# An antibody Fv against a YlmC/YmxH sporulation protein

Our starting design was an antibody Fv that sat with both chains against a YlmC/YmxH family sporulation protein from Caldibacillus debilis. Every structure and binding effect here was computed, not measured.

The target: MYFFQLQAKEIINMTDGRRLGVVVDLDIEPESGKIKSLIVRKRFSLRNRKDGKEEYVIPWSGILKIGEDVLFVRLNDGGKRKI

The starting design: VH: EVQLQESGPSLVKPSQTLSLTCSVTGDVDFNQIWSWIRKFPGNKLEYMGYINYLGRTSYHPSLKSRISITRDTSKNQYYLQLNSVTTEDTATYYCASLREGVWGAGTTVTVSS VL: DIVLTQSPATLSVTPGDSVSLSCRASQSIEIALHWYQQKSHESPRLLIKYAASLMSGIPSRFSGSGSGTDFTLSINSVETEDFGMYFCQQSLEHPRTFGGGTKLEIK

Structure prediction before any mutation:
Amino acid sequence: MYFFQLQAKEIINMTDGRRLGVVVDLDIEPESGKIKSLIVRKRFSLRNRKDGKEEYVIPWSGILKIGEDVLFVRLNDGGKRKI
Amino acid sequence: EVQLQESGPSLVKPSQTLSLTCSVTGDVDFNQIWSWIRKFPGNKLEYMGYINYLGRTSYHPSLKSRISITRDTSKNQYYLQLNSVTTEDTATYYCASLREGVWGAGTTVTVSS
Amino acid sequence: DIVLTQSPATLSVTPGDSVSLSCRASQSIEIALHWYQQKSHESPRLLIKYAASLMSGIPSRFSGSGSGTDFTLSINSVETEDFGMYFCQQSLEHPRTFGGGTKLEIK
């Protein structure tokens, strides 16, 4: 699976069906090359851009199901990271 | 809000290529996915395929050999081509935004000699 | 392909009745199930996404439930504008598939 295929998926919290956004970045362990976390950002309208975008840091172990268009995750409490 | 409008011929002869255009207007998120769906006589819906914001496509396996979805991002237009049509391709064709679930009004295409 | 089976095929009710429409998947699709309404001569309208998430602008009398293989769309106190076709659609696996529809009609 190529990274752009992962970026094409919508990230959904399995517990409540909340749409978390799309993958914008990866946190990679440099010595092993393993993906530690997905960095997920909620989309916003091009009409209105604002600072202070919310990001979710989702551990790779938090991925529950990989679908064609969707990635189901379990969101831990306090998973948000503000920029 | 996004708005979609299908356009193209209403009559196509068997063995020809069906070509449709989806024109998109309104305020859209940058990583949209644009899809084509058709509704057969008898109310059966078939998801034909999509094109994402990176230009990658996904097609229904039964259509893979004869379908093409392309785009012109400078015009906000998305195109469907279906080669070698038969009377079984007679349907109402819709374009839709995958994530928002907004559909165009649809265009009815009849395949007949 | 994942087959979605909707039941009943037709449901005849009087305005004010409460109804439930069923959608069953041939294999687990988690919560990747969406509900559309299509009235005569209109394009489909998305009502519910991911089994239970009501779309903005959809009346609160509509609700969805279920996960895995069994899903339900409920309409509490049907109104005259609710008559039409209802389709479920799955988005977990390629190809995306639709159910055969349930026609909600006036008794």

We'll mark the binder's heavy and light chains with H: and L:, leave target residues bare, and number each chain sequentially.

The light chain covered a hydrophobic patch. L:E30 and L:I31 lay against M14 and F72, while L:Y50 spanned I12, R19, V70 and F72. The acidic loop at E68 and D69 took hydrogen bonds from H:Y50 and a salt bridge from L:R96, and L:K49 paired with E10. In the heavy chain, H:D27 and H:D29 paired with R47 and R43, H:N31 rested on V22, and H:L54 and H:R56 met F4.

Each variant was made from the best design so far, which we'll call the parent.

## 1. H:N52F, H:Y53A and L:A32K

The variant with H:N52F, H:Y53A and L:A32K was predicted to bind the target worse. In the parent, H:N52 and H:Y53 only grazed A8 and Q7, while L:A32 sat against F72. A long, charged lysine may have suited that aromatic surface poorly, but the variant had no reliable pose in which to check. The parent stayed.

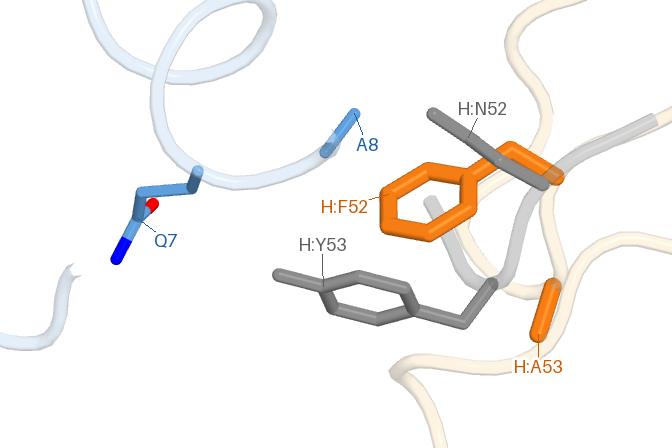
H:N52F and H:Y53A laid onto the parent's pose near Q7 and A8, with old side chains gray, new ones orange and target residues blue. In every panel, a dashed line is a polar contact in that particular model; the description keeps to bonds found in a majority of the models.

## 2. H:Y53L and L:A32P

With H:Y53L and L:A32P, the prediction came out behind the parent, again without a trustworthy pose. Leucine removed the ring near Q7, and proline could have distorted the loop facing F72. Since both positions had again changed together, we couldn't blame either alone. Neither mutation was kept.

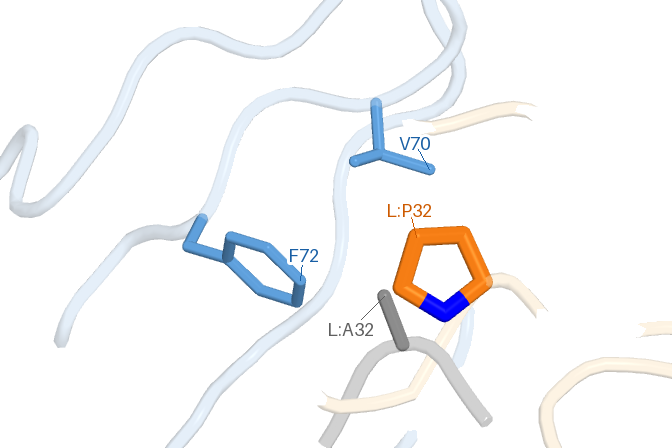
L:A32P beside target residues V70 and F72.

## 3. H:F30P, H:L98I and L:M55F

After H:F30P, H:L98I and L:M55F, predicted binding was essentially unchanged. H:P30 traded a glancing contact with L46 for packing against R43. The other two mutations gave up faint contacts with D69 and R19. All three original side chains had been marginal to the interface, which may explain the tolerance. The starting design remained the parent.

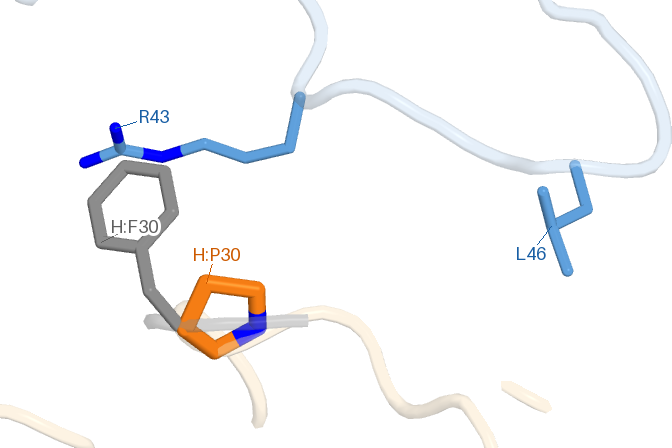
H:F30P with target residues R43 and L46.

## 4. H:L54R and L:S53A

Once H:L54R and L:S53A were introduced, the modelled interaction strengthened. H:R54 lay against F4 as the leucine had, a reminder that arginine can pack against an aromatic ring too. L:A53 brushed D16 as well as G17.

Elsewhere, H:F30 settled against Q7 and V22, H:Y53 met A8, and L:K49 no longer sat close to the like-charged R19. The benefit may therefore have come from a shift in seating. This variant became the parent.

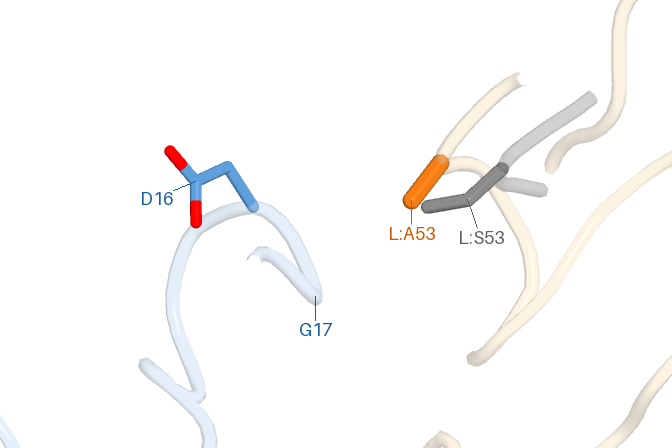
L:S53A next to target residues D16 and G17.

## 5. H:N31Q and L:L92D

The binder with H:N31Q and L:L92D was predicted to underperform the parent. The longer H:Q31 touched A8 but lost the asparagine's hydrogen bond to the Q7 backbone. L:D92 replaced packing against K65 with a salt bridge. H:F30 also left Q7 and V22, and H:R99 lost its bond to the D69 backbone. One new charge pair apparently couldn't repay those losses, and the variant was dropped.

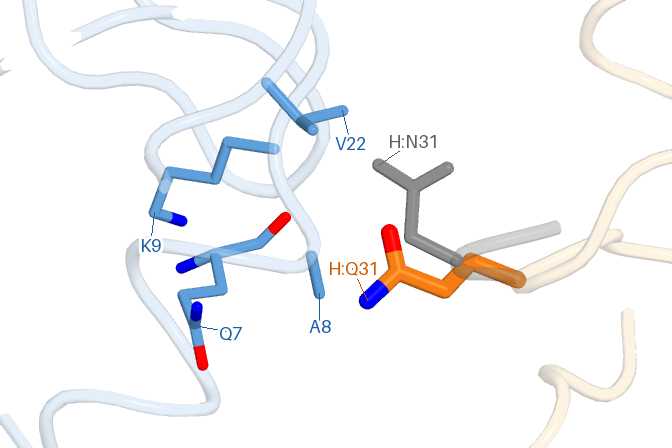
H:N31Q among target residues Q7, A8, K9 and V22.

## 6. H:S58N, L:I31F and L:L92V

The variant carrying H:S58N, L:I31F and L:L92V was computed to bind far worse. In the parent, H:S58 hydrogen-bonded to E68, L:I31 fitted against M14 and F72, and L:L92 leaned on K65. Three working contacts had been altered at once, and no dependable pose emerged to show which mattered. The parent stood.

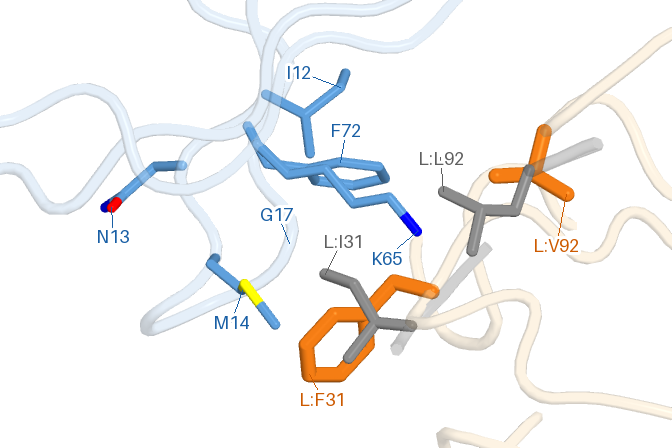
L:I31F and L:L92V near target residues M14, K65 and F72.

## 7. H:F30Y and H:R54S

H:F30Y with H:R54S fell behind the parent in the predictions. Tyrosine added a hydroxyl to the ring lying against Q7 and V22, while serine removed most of the side chain that had reached F4. Either could have cost packing, though the variant couldn't be placed with confidence. Both mutations were discarded.

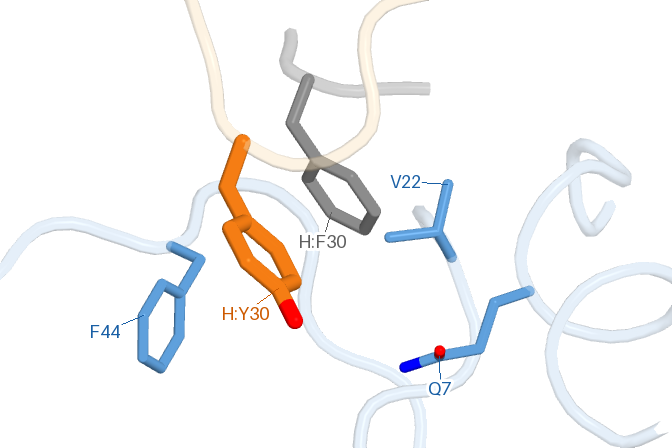
H:F30Y with target residues Q7, V22 and F44.

## 8. L:I31W and L:L92V

After L:I31W and L:L92V, predicted binding was sharply reduced, and the pose was uncertain. Notice the echo of variant 6: an aromatic ring replaced L:I31, and valine replaced L:L92. The ring may have crowded M14 and F72, or the shorter, beta-branched valine may have fitted badly beside K65. We couldn't separate these explanations, and the parent was retained.

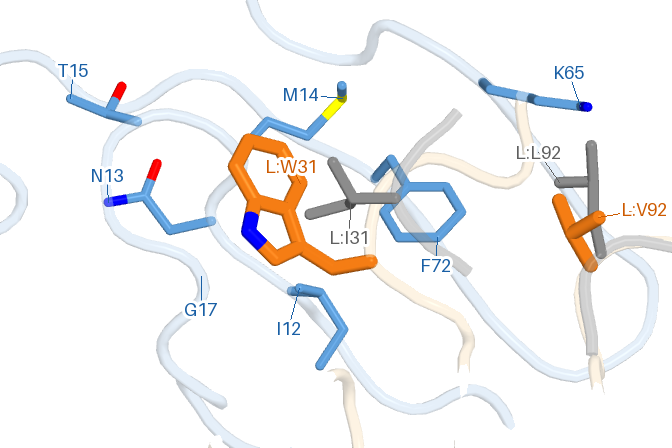
L:I31W and L:L92V near target residues M14, K65 and F72.

## 9. H:R99P and L:A52M

Once H:R99P and L:A52M went in, the computed interaction grew stronger. H:P99 kept the contact with E10 but gave up arginine's hydrogen bonds to the backbones of A8 and D69. L:M52 reached D16, where alanine had made no lasting contact, and L:H94 gained a hydrogen bond to D69. Those additions plausibly outweighed the lost bonds. Both mutations were carried forward.

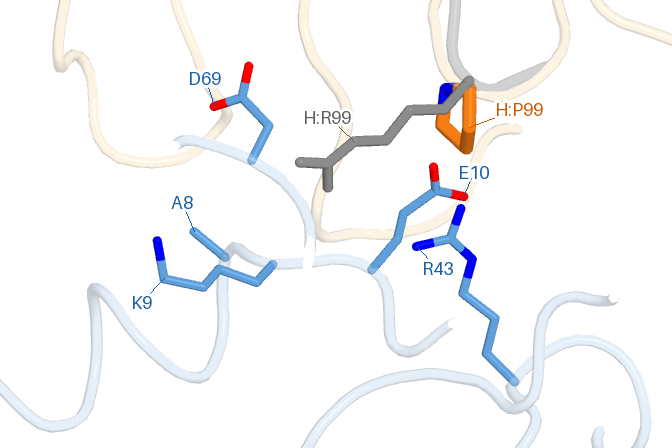
H:R99P among target residues A8, E10, R43 and D69.

## 10. H:D29E and L:H94R

The binder with H:D29E and L:H94R was predicted to outbind the parent. By now H:D29 only skimmed R19, R43 and F44, whereas glutamate, one methylene longer, formed a salt bridge with R19. L:R94 still lay against E68, and replaced histidine's hydrogen bond to D69 with salt bridges to both acids.

H:N31 also gained a bond to R19, while H:P99 left E10. Both mutations put a longer charged side chain opposite a complementary charge, a likely reason for the gain. This became the parent.

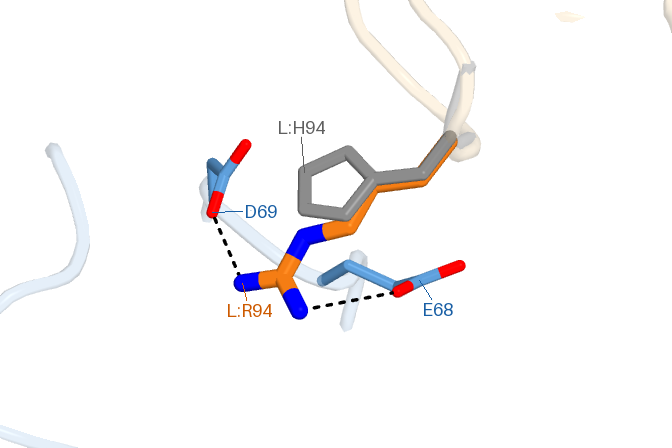
L:H94R facing target residues E68 and D69.

## 11. H:P99R and L:E93R

The H:P99R and L:E93R variant was predicted to bind about as well as the parent. H:R99 exchanged proline's contact with R19 for its old hold on E10 and the A8 and D69 backbones. But L:R93 put a positive charge near K65, where glutamate had merely grazed E68. The H:N31 bond to R19 and the L:R94 bridge to E68 also disappeared. Gains and losses seemed to cancel, and the parent stayed.

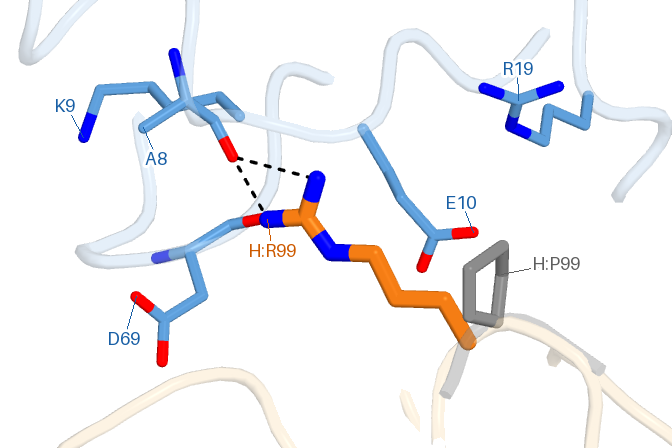
H:P99R among target residues A8, E10, R19 and D69.

## 12. H:P99R and L:R96P

H:P99R paired with L:R96P came out level with the parent in the calculations. H:R99 recovered the same contacts, and the same links to R19 and E68 were lost. This time L:P96 surrendered the salt bridge to D69 and offered no steady contact in return. It looked like another even trade, and it was not adopted.

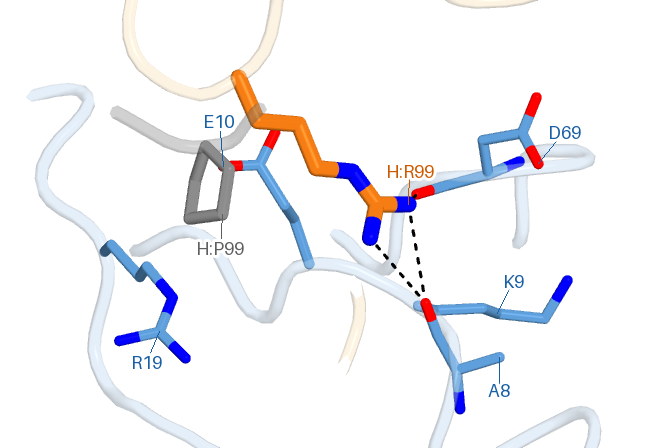
H:P99R with target residues A8, K9, E10, R19 and D69.

## 13. L:E30I and L:L92F

After L:E30I and L:L92F, modelled binding was much the same. L:I30 touched M14, K65 and F72 just as glutamate had, suggesting that this contact didn't need a charge. L:F92 shifted its packing from K65 to G67 and F72 and preserved the backbone hydrogen bond with E68. Extra hydrophobicity brought no evident benefit, and the parent remained.

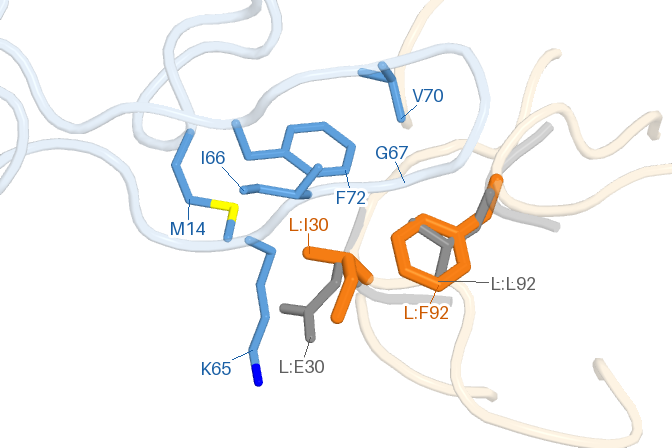
L:L92F and L:E30I around target residues M14, K65, G67 and F72.

## 14. H:N31G and L:E30D

Once H:N31G and L:E30D were introduced, the predicted interaction weakened greatly. L:D30 kept all of glutamate's packing partners. H:G31, however, lost A8, V22 and the hydrogen bond to R19, while H:F30, H:Y53 and H:R54 came away from Q7, A8 and F4. New contacts from H:D27 and H:V28 to S45 and L46 evidently didn't compensate. Glycine was the likelier culprit, though it wasn't tested alone. The variant was set aside.

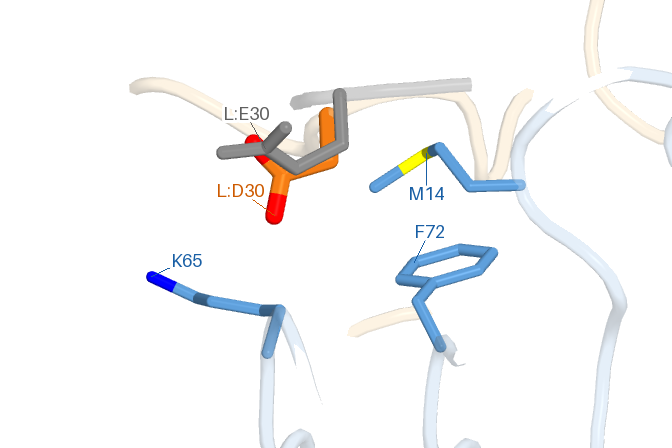
L:E30D beside target residues M14, K65 and F72.

## 15. H:P99R, L:E93R and L:R96Y

The binder with H:P99R, L:E93R and L:R96Y was predicted to outbind the parent. As in variant 11, H:R99 regained its backbone bonds, L:R93 sat near K65, and the H:N31 bond to R19 and L:R94 bridge to E68 were lost. L:Y96 replaced a salt bridge to D69 with a hydrogen bond and packing. H:N31 and H:Y53 bonded to Q7 and H:E29 met V22, although L:L92 left K65.

Because the first two mutations alone had only tied, the comparison pointed to L:R96Y in this background. With L:R94 already pairing with D69, a polar ring may have served better than a second positive charge. All three were kept.

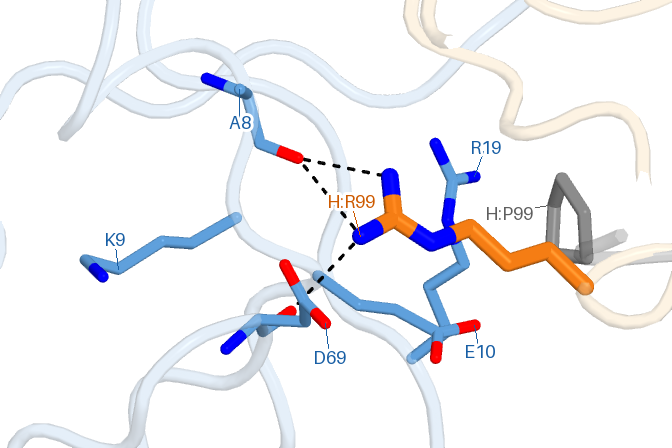
H:P99R near target residues A8, E10, R19 and D69.

## The final design and what this target wants

Variant 15 was the best overall, with a confidently modelled interface and predicted binding far better than at the start. It carried H:D29E, H:L54R, L:A52M, L:S53A, L:E93R, L:H94R and L:R96Y, with the original H:R99 restored.

The final design: VH: EVQLQESGPSLVKPSQTLSLTCSVTGDVEFNQIWSWIRKFPGNKLEYMGYINYRGRTSYHPSLKSRISITRDTSKNQYYLQLNSVTTEDTATYYCASLREGVWGAGTTVTVSS VL: DIVLTQSPATLSVTPGDSVSLSCRASQSIEIALHWYQQKSHESPRLLIKYAMALMSGIPSRFSGSGSGTDFTLSINSVETEDFGMYFCQQSLRRPYTFGGGTKLEIK

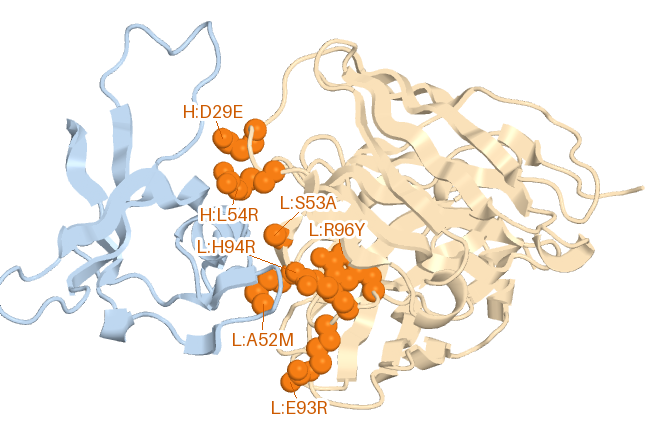
The final complex, with the target pale blue, the binder pale orange and side chains that differ from the start as orange spheres.

So what did the predictions favor? At the acidic E68 and D69 loop, they favored a positive charge, L:R94, supported by hydrogen-bonding tyrosines at L:Y96 and H:Y50. Facing R19 and R43, they favored the longer acid H:E29, while L:K49 paired with E10. The surface formed by F4, Q7, A8 and V22 took the compact amide of H:N31, the rings of H:F30 and H:Y53, and the long H:R54. The patch around M14 and F72 took L:I31, L:A32 and L:Y50, with nonpolar L:M52 and L:A53 extending the contact to D16 and G17. Both H:R99 and H:P99 were accommodated.

The predictions disfavored variants that replaced H:N31 with glycine or glutamine, combined an aromatic in place of L:I31 with L:L92V, changed L:A32 and H:Y53 together, or paired H:F30Y with H:R54S. Those mutations came in groups, so the warnings apply most firmly to the combinations. Overall, the favored designs preserved the existing hydrophobic fit and added reach and complementary polar contacts around it.